User: The target is a phage tail collar domain-containing protein from Chromobacteriaceae.

Target sequence: MEAYIGSIIPFAFDYPPVDWAQCQGQTLQVSQNQALFAVIGNHYGGNGSTNFQLPNLCGRMPISIGPAQPTYNLPSYAIGNFGGQQTVALLTSNMPLHAHGTSAVNVSFQASTVANPNPPASTPSTSNPYLGASGGGTGLATIWSQQLESPVTVKGLGLSGNTDVAGGTTPVSVLNPFLALNFCIAVQGLFPTRQ

Starting minibinder: SGPEKTLKFEFDGLTITTKAQKYKKFAAFQAYVQTEDGMIELRKKVPIDEDNKDEDHEVEVTFDYDGKKYTIVMKLTKDGELEAEATAKPN

Predicted structure:
């Protein structure tokens, strides 16, 4: 049984049968393929006068041309259109809003238990930037309490910087499970007449 | 049908892969030409009958590329071997 010229059939064998060509996007000459050109034209490429291209189905899934009935609300494609991608990169623009908890973030406030210098400086400076023990002499400071009682929030302590870097930049695959077959197009056969 | 024969060679900076296979009623030939602009496929069949079934089968295919006319001659010998050569001339 002979197929219509321009028929595309997936075969389970890895060579084109006689009168078929693999759909690899190759260029054919119009002068040698006049019937096929009359059927498919240059919808898949070529100059449309001396040459034209076959469909390229390598690494691509075929879809039907449109339009679908309006109730389906689906994109419409014309014959020869192609698109899609095998991977997608995740960007800040396509991630959901999120935040990181701070329950494991610790702030420690340390002071020296030894007066150094002795007596200590009366003013903080780049040379004396640490709190420390009262020095010798009269008027030791008794400022440390055993318990927190009637607390007030003091000012002057700040937290700055960023959380650690997290995540990666590797594109994510969006390929479905697939099985490769040999898509071929009939270059000879029955001419499909228009009505 | 007979076994498919393949012959690959370089000509004028082009990689050419030729294929031939003998069937009961014809011999089928293909040439695949890899260029910087993509692959070109050429094909031709030769009828086989009682008069020529034990002879060599030869075809010629042509294409235009980069201002030249190329000719590929492919021959399937009576011993079942594929021979091929290419020539070119300015357009």

All structures and outcomes here are computed predictions, not laboratory measurements.

Binder F26, on strand 3, rests against target V18. Does F26→A make this binder stickier?

Expert: No, it is predicted to be far less sticky. The candidate has no reliable docked position, probably because alanine is too small to cover the hydrophobic V18. The starting design remains the running best.

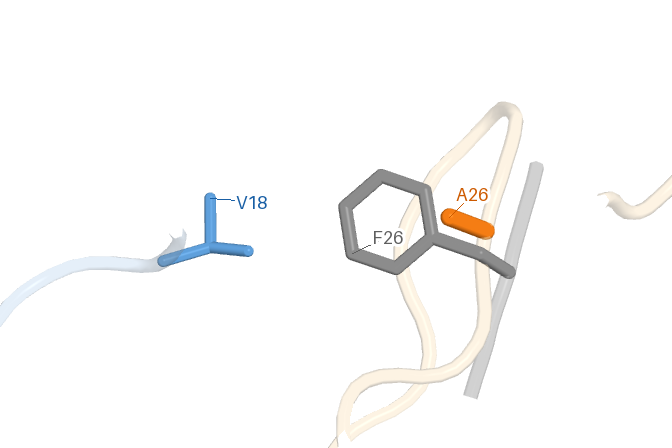
F26→A beside target V18, with the old side chain gray, the new one orange and target residues blue. Dashes in these pictures mark polar contacts in a single prediction; some don't hold up in repeat predictions, and the text doesn't count them.

User: Binder loop residue Y23 also leans on target V18. Binder E41, on strand 4, hydrogen-bonds to target Q26, pairs backbones with T27 and touches L28. Does Y23→A with E41→H compromise binding?

Expert: Yes, predicted binding suffers badly, and no convincing complex emerges. Uncovering V18 or disturbing the Q26 bond could each be responsible.

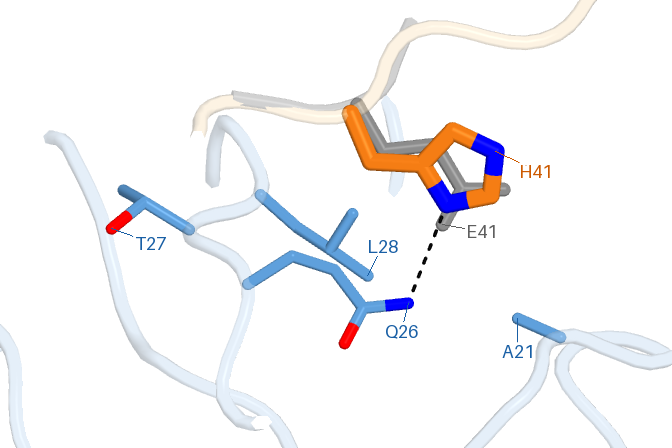
E41→H with target A21, Q26, T27 and L28.

User: Binder Q30, on strand 3, makes no consistent target contact. I'm deciding whether to order Q30→Y. Is it predicted to bind better or worse?

Expert: Better; predicted binding improves greatly, and Y30 joins the running best. Tyrosine only grazes target V18. It may extend the cover over that hydrophobic patch, though so light a contact hardly explains the size of the gain.

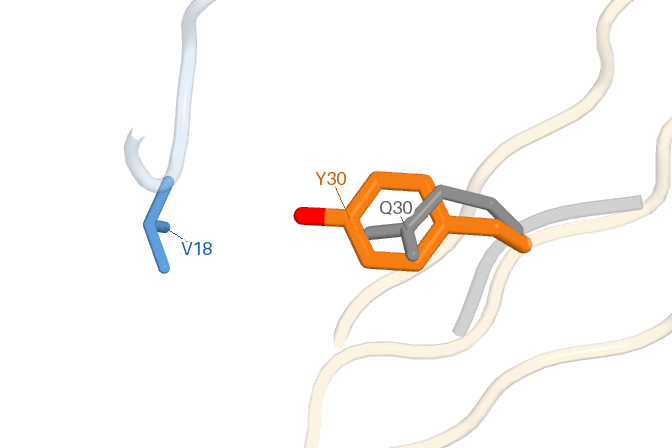
Q30→Y near target V18.

User: On strand 4, binder M39 lies against target Q26 and pairs backbones with T27, while binder R43 hydrogen-bonds to the target's W20 backbone and touches V187. Would weaker binding be expected from M39→S with R43→W?

Expert: Yes, much weaker binding is predicted, with no dependable placement. Serine offers little packing surface and tryptophan cannot mimic arginine's flexible, charged tip, so either may contribute.

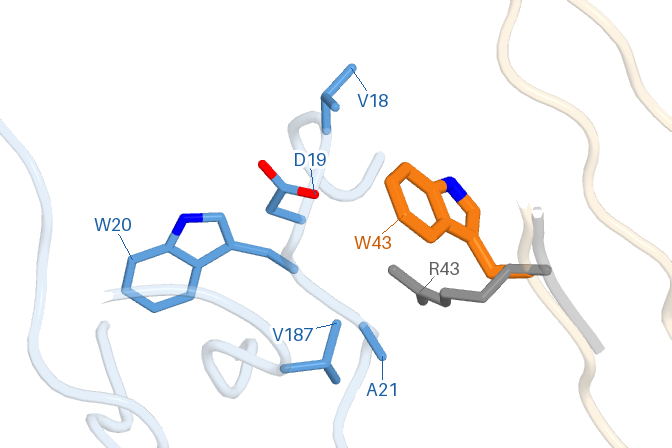
R43→W overlaid on the earlier design's pose, with target V18, D19, W20, A21 and V187.

User: I only have budget for improvements. Does M39→R with I40→G qualify? Binder M39 meets target Q26 and T27, and binder I40 brushes target T27 and Q29.

Expert: It doesn't; predicted binding falls steeply, and the docking becomes uncertain. Glycine may loosen the strand that pairs with the target, or arginine may fit poorly in methionine's place.

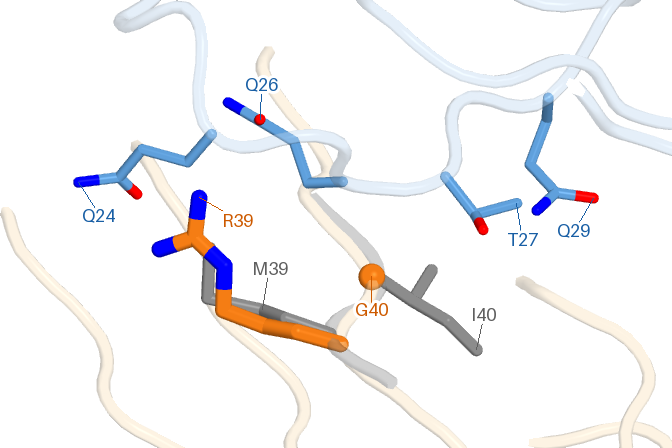
M39→R and I40→G on the earlier design's pose, with target Q24, Q26, T27 and Q29.

User: Binder E41 bonds to target Q26 and T27, and its neighbour L42 lightly touches target Q29 and Q32. Does E41→R with L42→D make the binder stickier?

Expert: No, it is modelled as far less sticky, without a settled binding position. Reversing the charge at 41 could disrupt the Q26 bond, and aspartate is generally a poor strand former.

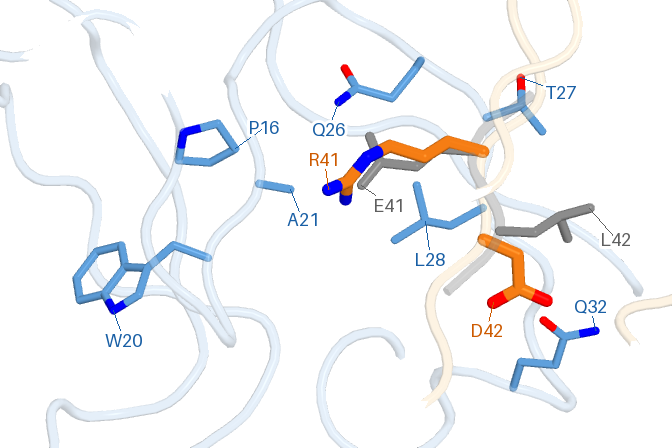
E41→R and L42→D on the earlier design's pose, with target residues including Q26, T27, L28 and Q32.

User: At those same two positions, does E41→Q with L42→S compromise binding relative to the running best?

Expert: Yes, it is predicted to compromise it severely, again leaving no trustworthy complex. Glutamine keeps glutamate's shape without its charge, so charge may matter, but losing the hydrophobic leucine could also be the cause.

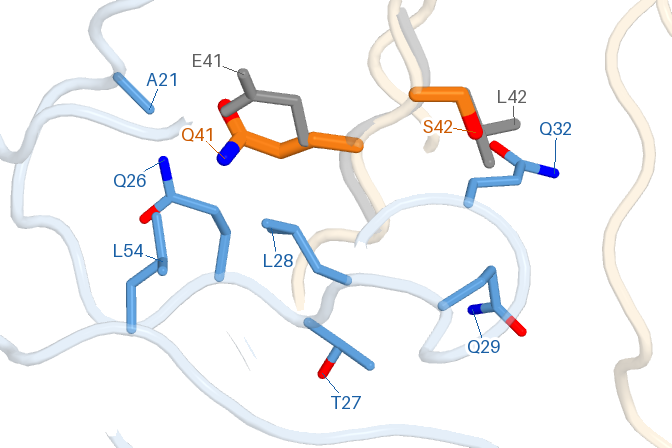
E41→Q and L42→S on the earlier design's pose, with target residues including Q26, T27, Q29 and Q32.

User: Binder L42 skims target Q29 and Q32, while binder K69, on strand 6, has no lasting contact. If I order L42→V with K69→T, is binding expected to be better or worse?

Expert: Better; computed binding improves, and both mutations carry forward. V42 skims the same residues and T69 makes no stable contact, so the contacts don't explain the gain. Both new residues are β-branched and may steady their strands, but neither can be credited alone.

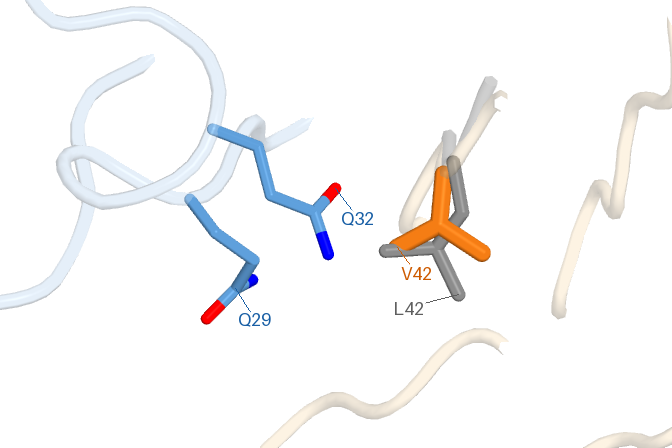
L42→V beside target Q29 and Q32.

User: Binder I40 makes only glancing contact with target T27 and Q29. Would the I40→L candidate be expected to bind less well?

Expert: Yes, far weaker binding is predicted. Leucine keeps the same glancing contacts, so they offer no explanation. Isoleucine's β-branching may help hold strand 4 in shape for pairing.

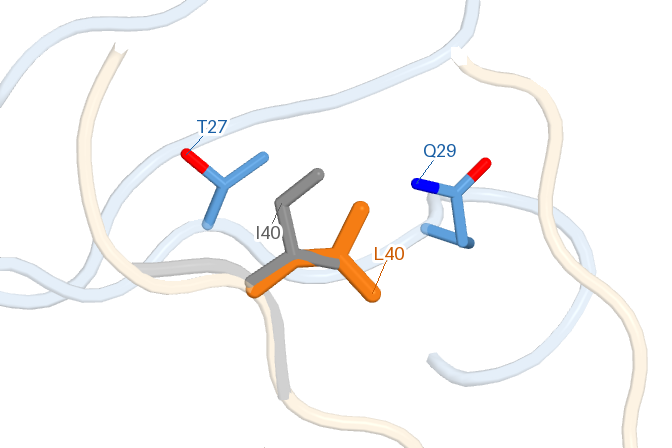
I40→L beside target T27 and Q29.

User: Binder R43 hydrogen-bonds to the backbone of target W20. Does R43→S qualify for my budget?

Expert: It doesn't; predicted binding drops sharply, and the candidate cannot be placed reliably. Serine is presumably too short to reach that backbone. As a lone mutation, it points to the importance of R43 itself.

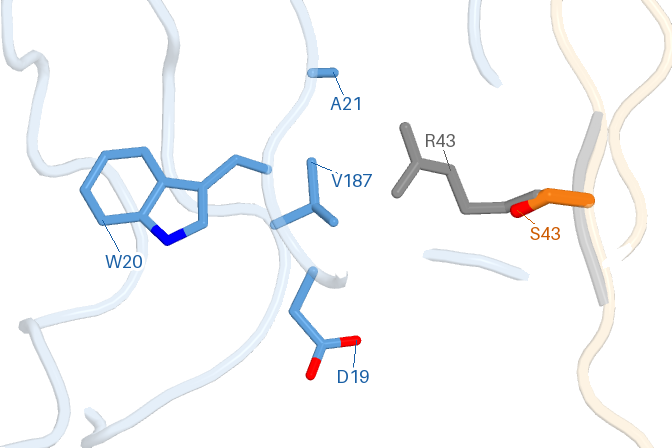
R43→S on the earlier design's pose, with target D19, W20, A21 and V187.

User: Binder loop residue E55 has no regular target contact, and binder T62, on strand 5, grazes target Q29 and Q32. Does E55→K with T62→D make the binder stickier?

Expert: No, it is predicted to be about equally sticky, so neither mutation is kept. K55 doesn't engage the target, while D62 forms a backbone hydrogen bond to target Q32. Such a bond probably needs no particular side chain.

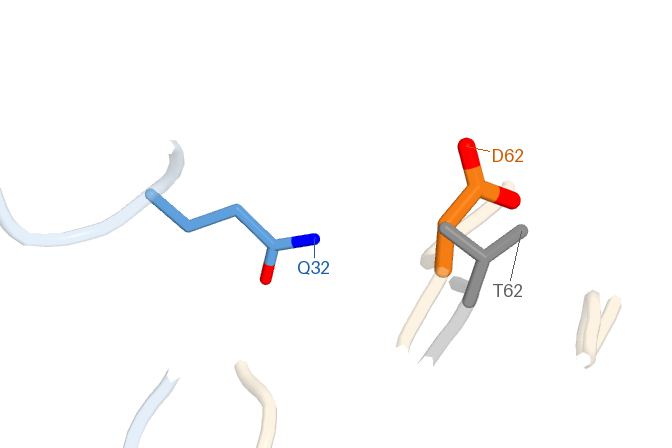
T62→D beside target Q32.

User: Binder Y30 brushes target V18, and binder V46, on strand 4, has no persistent contact. Does Y30→R with V46→A compromise binding?

Expert: No, it's a predicted improvement, and both enter the running best. R30 lies against target P16, binder M39 gains contact with target Q24, and A46 remains unengaged. Arginine's long reach may suit the P16 loop, though its effect cannot be separated from that of V46→A.

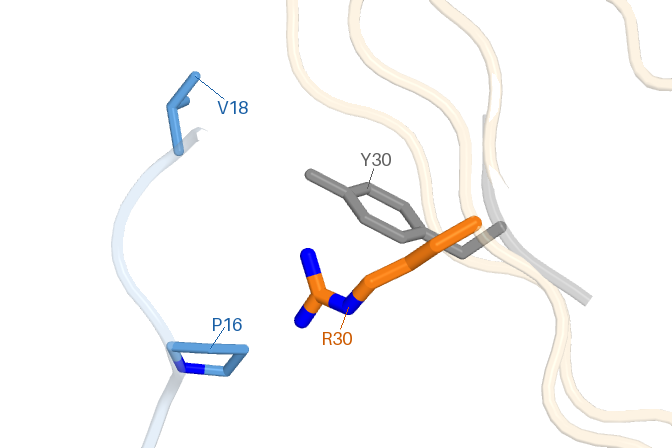
Y30→R with target P16 and V18.

User: In this running best, binder T62 makes a backbone hydrogen bond to target Q32. I'm considering ordering T62→G. Better or worse?

Expert: Neither; predicted binding is about the same, and T62 stays. Glycine preserves the bond, suggesting that the side chain contributes little here.

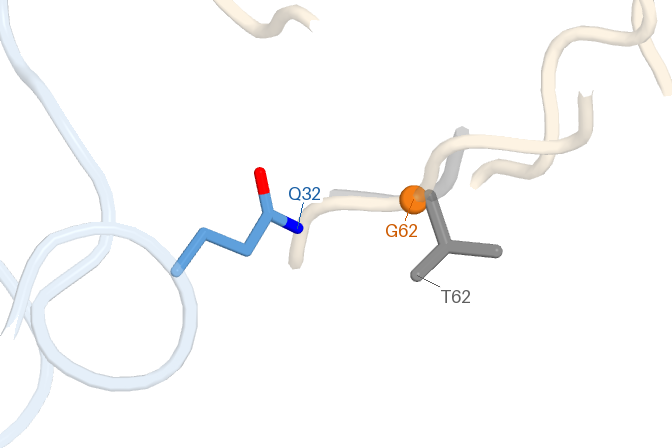
T62→G beside target Q32.

User: Binder M39 touches target Q24 and Q26 and pairs with T27; binder R43 engages target W20 and V187. Is weaker binding predicted for M39→T with R43→I?

Expert: Yes, much weaker binding is expected. T39 keeps Q26 and T27 but loses Q24, and I43 merely grazes target A21 and Q32. Binder R30 gains hydrogen bonds to the target's P17 and W20 backbones, and binder E41 now presses against Q26, but these apparently cannot offset the losses.

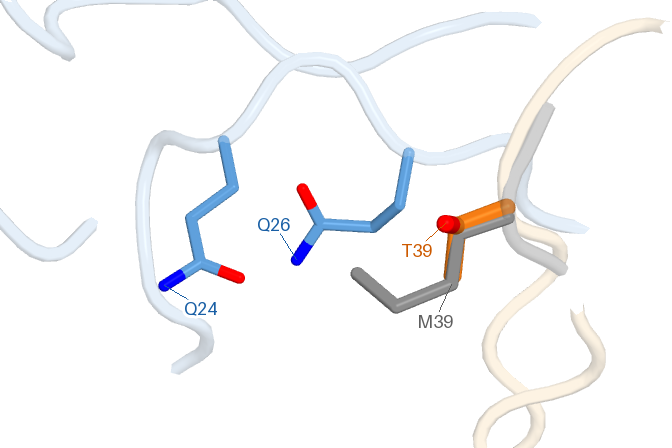
M39→T with target Q24 and Q26.

User: Binder E41 contacts target Q26, T27 and L28, and binder R43 holds target W20 and V187. Does E41→M with R43→V earn a place in my budget?

Expert: It doesn't; computed binding goes far down. M41 keeps the T27 pairing and nestles against target A21, Q26 and L28, but loses the Q26 hydrogen bond. V43 has no stable contact, and binder M39 loses its packing with target Q24 and Q26. New hydrogen bonds, from binder R30 to the target's P17 and W20 backbones and from binder T62 to target Q32, seem a poor substitute for those of E41 and R43.

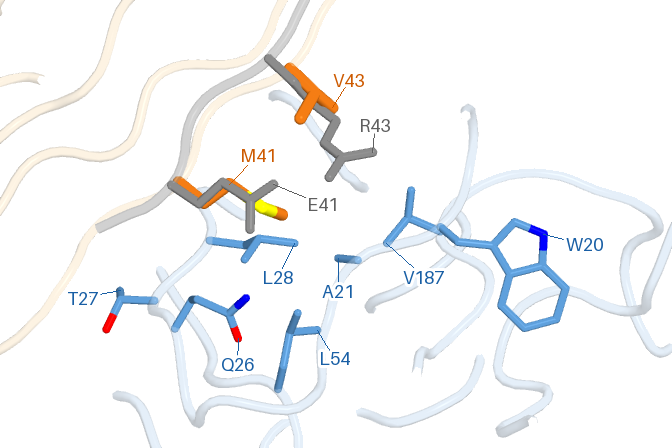
E41→M and R43→V with target residues including W20, A21, Q26, L28 and V187.

User: Binder D64, on strand 5, just reaches target Q29. Does D64→R make the binder stickier when combined with E41→M, at the position facing target Q26, T27 and L28?

Expert: No, far less sticky in the prediction, with no clear binding mode. Methionine's inability to replace the Q26 hydrogen bond is a plausible cause, although the charge reversal at 64 may contribute.

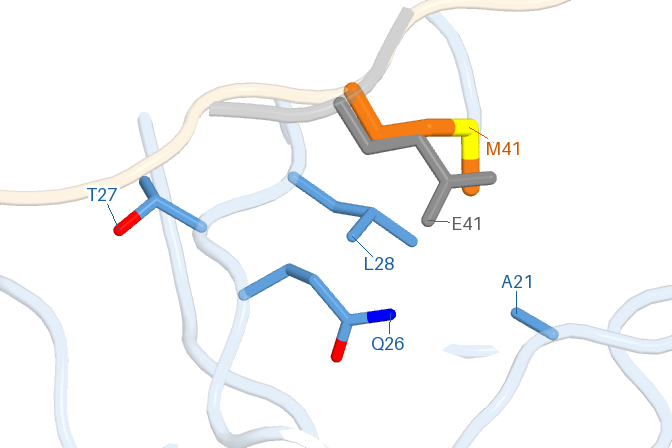
E41→M with target A21, Q26, T27 and L28.

User: Does E41→N alone, replacing the binder glutamate that bonds to target Q26 and T27 and touches L28, compromise binding?

Expert: Yes, predicted binding is heavily compromised, and no credible docking remains. Asparagine is polar but shorter and uncharged, which suggests this position needs glutamate's reach, its charge or both.

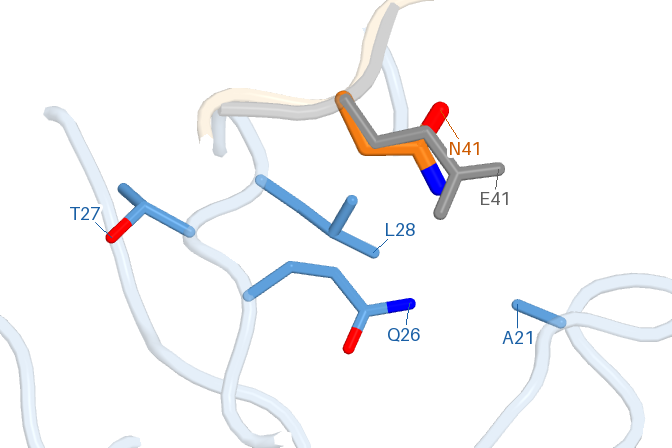
E41→N on the earlier design's pose, with target A21, Q26, T27 and L28.

User: Which candidate is best overall?

Expert: The one carrying Q30→R, L42→V, V46→A and K69→T relative to the start. It is predicted to bind far better than the starting design, with a confidently modelled interface.

Its sequence: SGPEKTLKFEFDGLTITTKAQKYKKFAAFRAYVQTEDGMIEVRKKAPIDEDNKDEDHEVEVTFDYDGKTYTIVMKLTKDGELEAEATAKPN

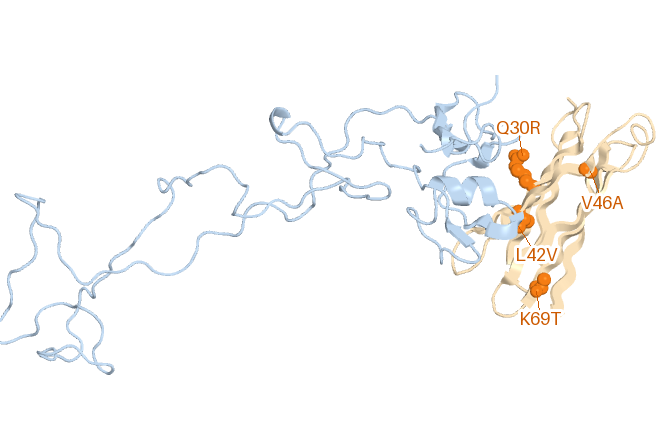
The whole final complex, with the target pale blue, the binder pale orange and side chains that differ from the start as orange spheres.

User: What does this target want from a binder?

Expert: The predictions favor a binder strand that pairs with target T27 through the backbones of positions 39 and 41. Along it, they favor methionine at 39 against target Q24 and Q26, glutamate at 41 bonding to Q26, and arginine at 43 reaching the W20 backbone and V187. The case for M39 is less direct, since it only changes alongside other residues. The intervening positions, 40 and 42, appear to suit β-branched hydrophobic side chains.

Binder aromatics Y23 and F26 cover target V18, with the clearer evidence for F26, and binder R30 rests on target P16. Binder K45 forms a salt bridge with target D19 and binder F63 touches target Q29, though neither is varied. Position 62 bonds through its backbone and appears tolerant.

The predictions argue against shrinking F26 or R43, replacing E41 even with another polar residue, or putting glycine, serine or aspartate into the pairing strand, though most of those last changes come in pairs. Even leucine for I40 is predicted to be costly, so a light contact does not mean a position is free to change.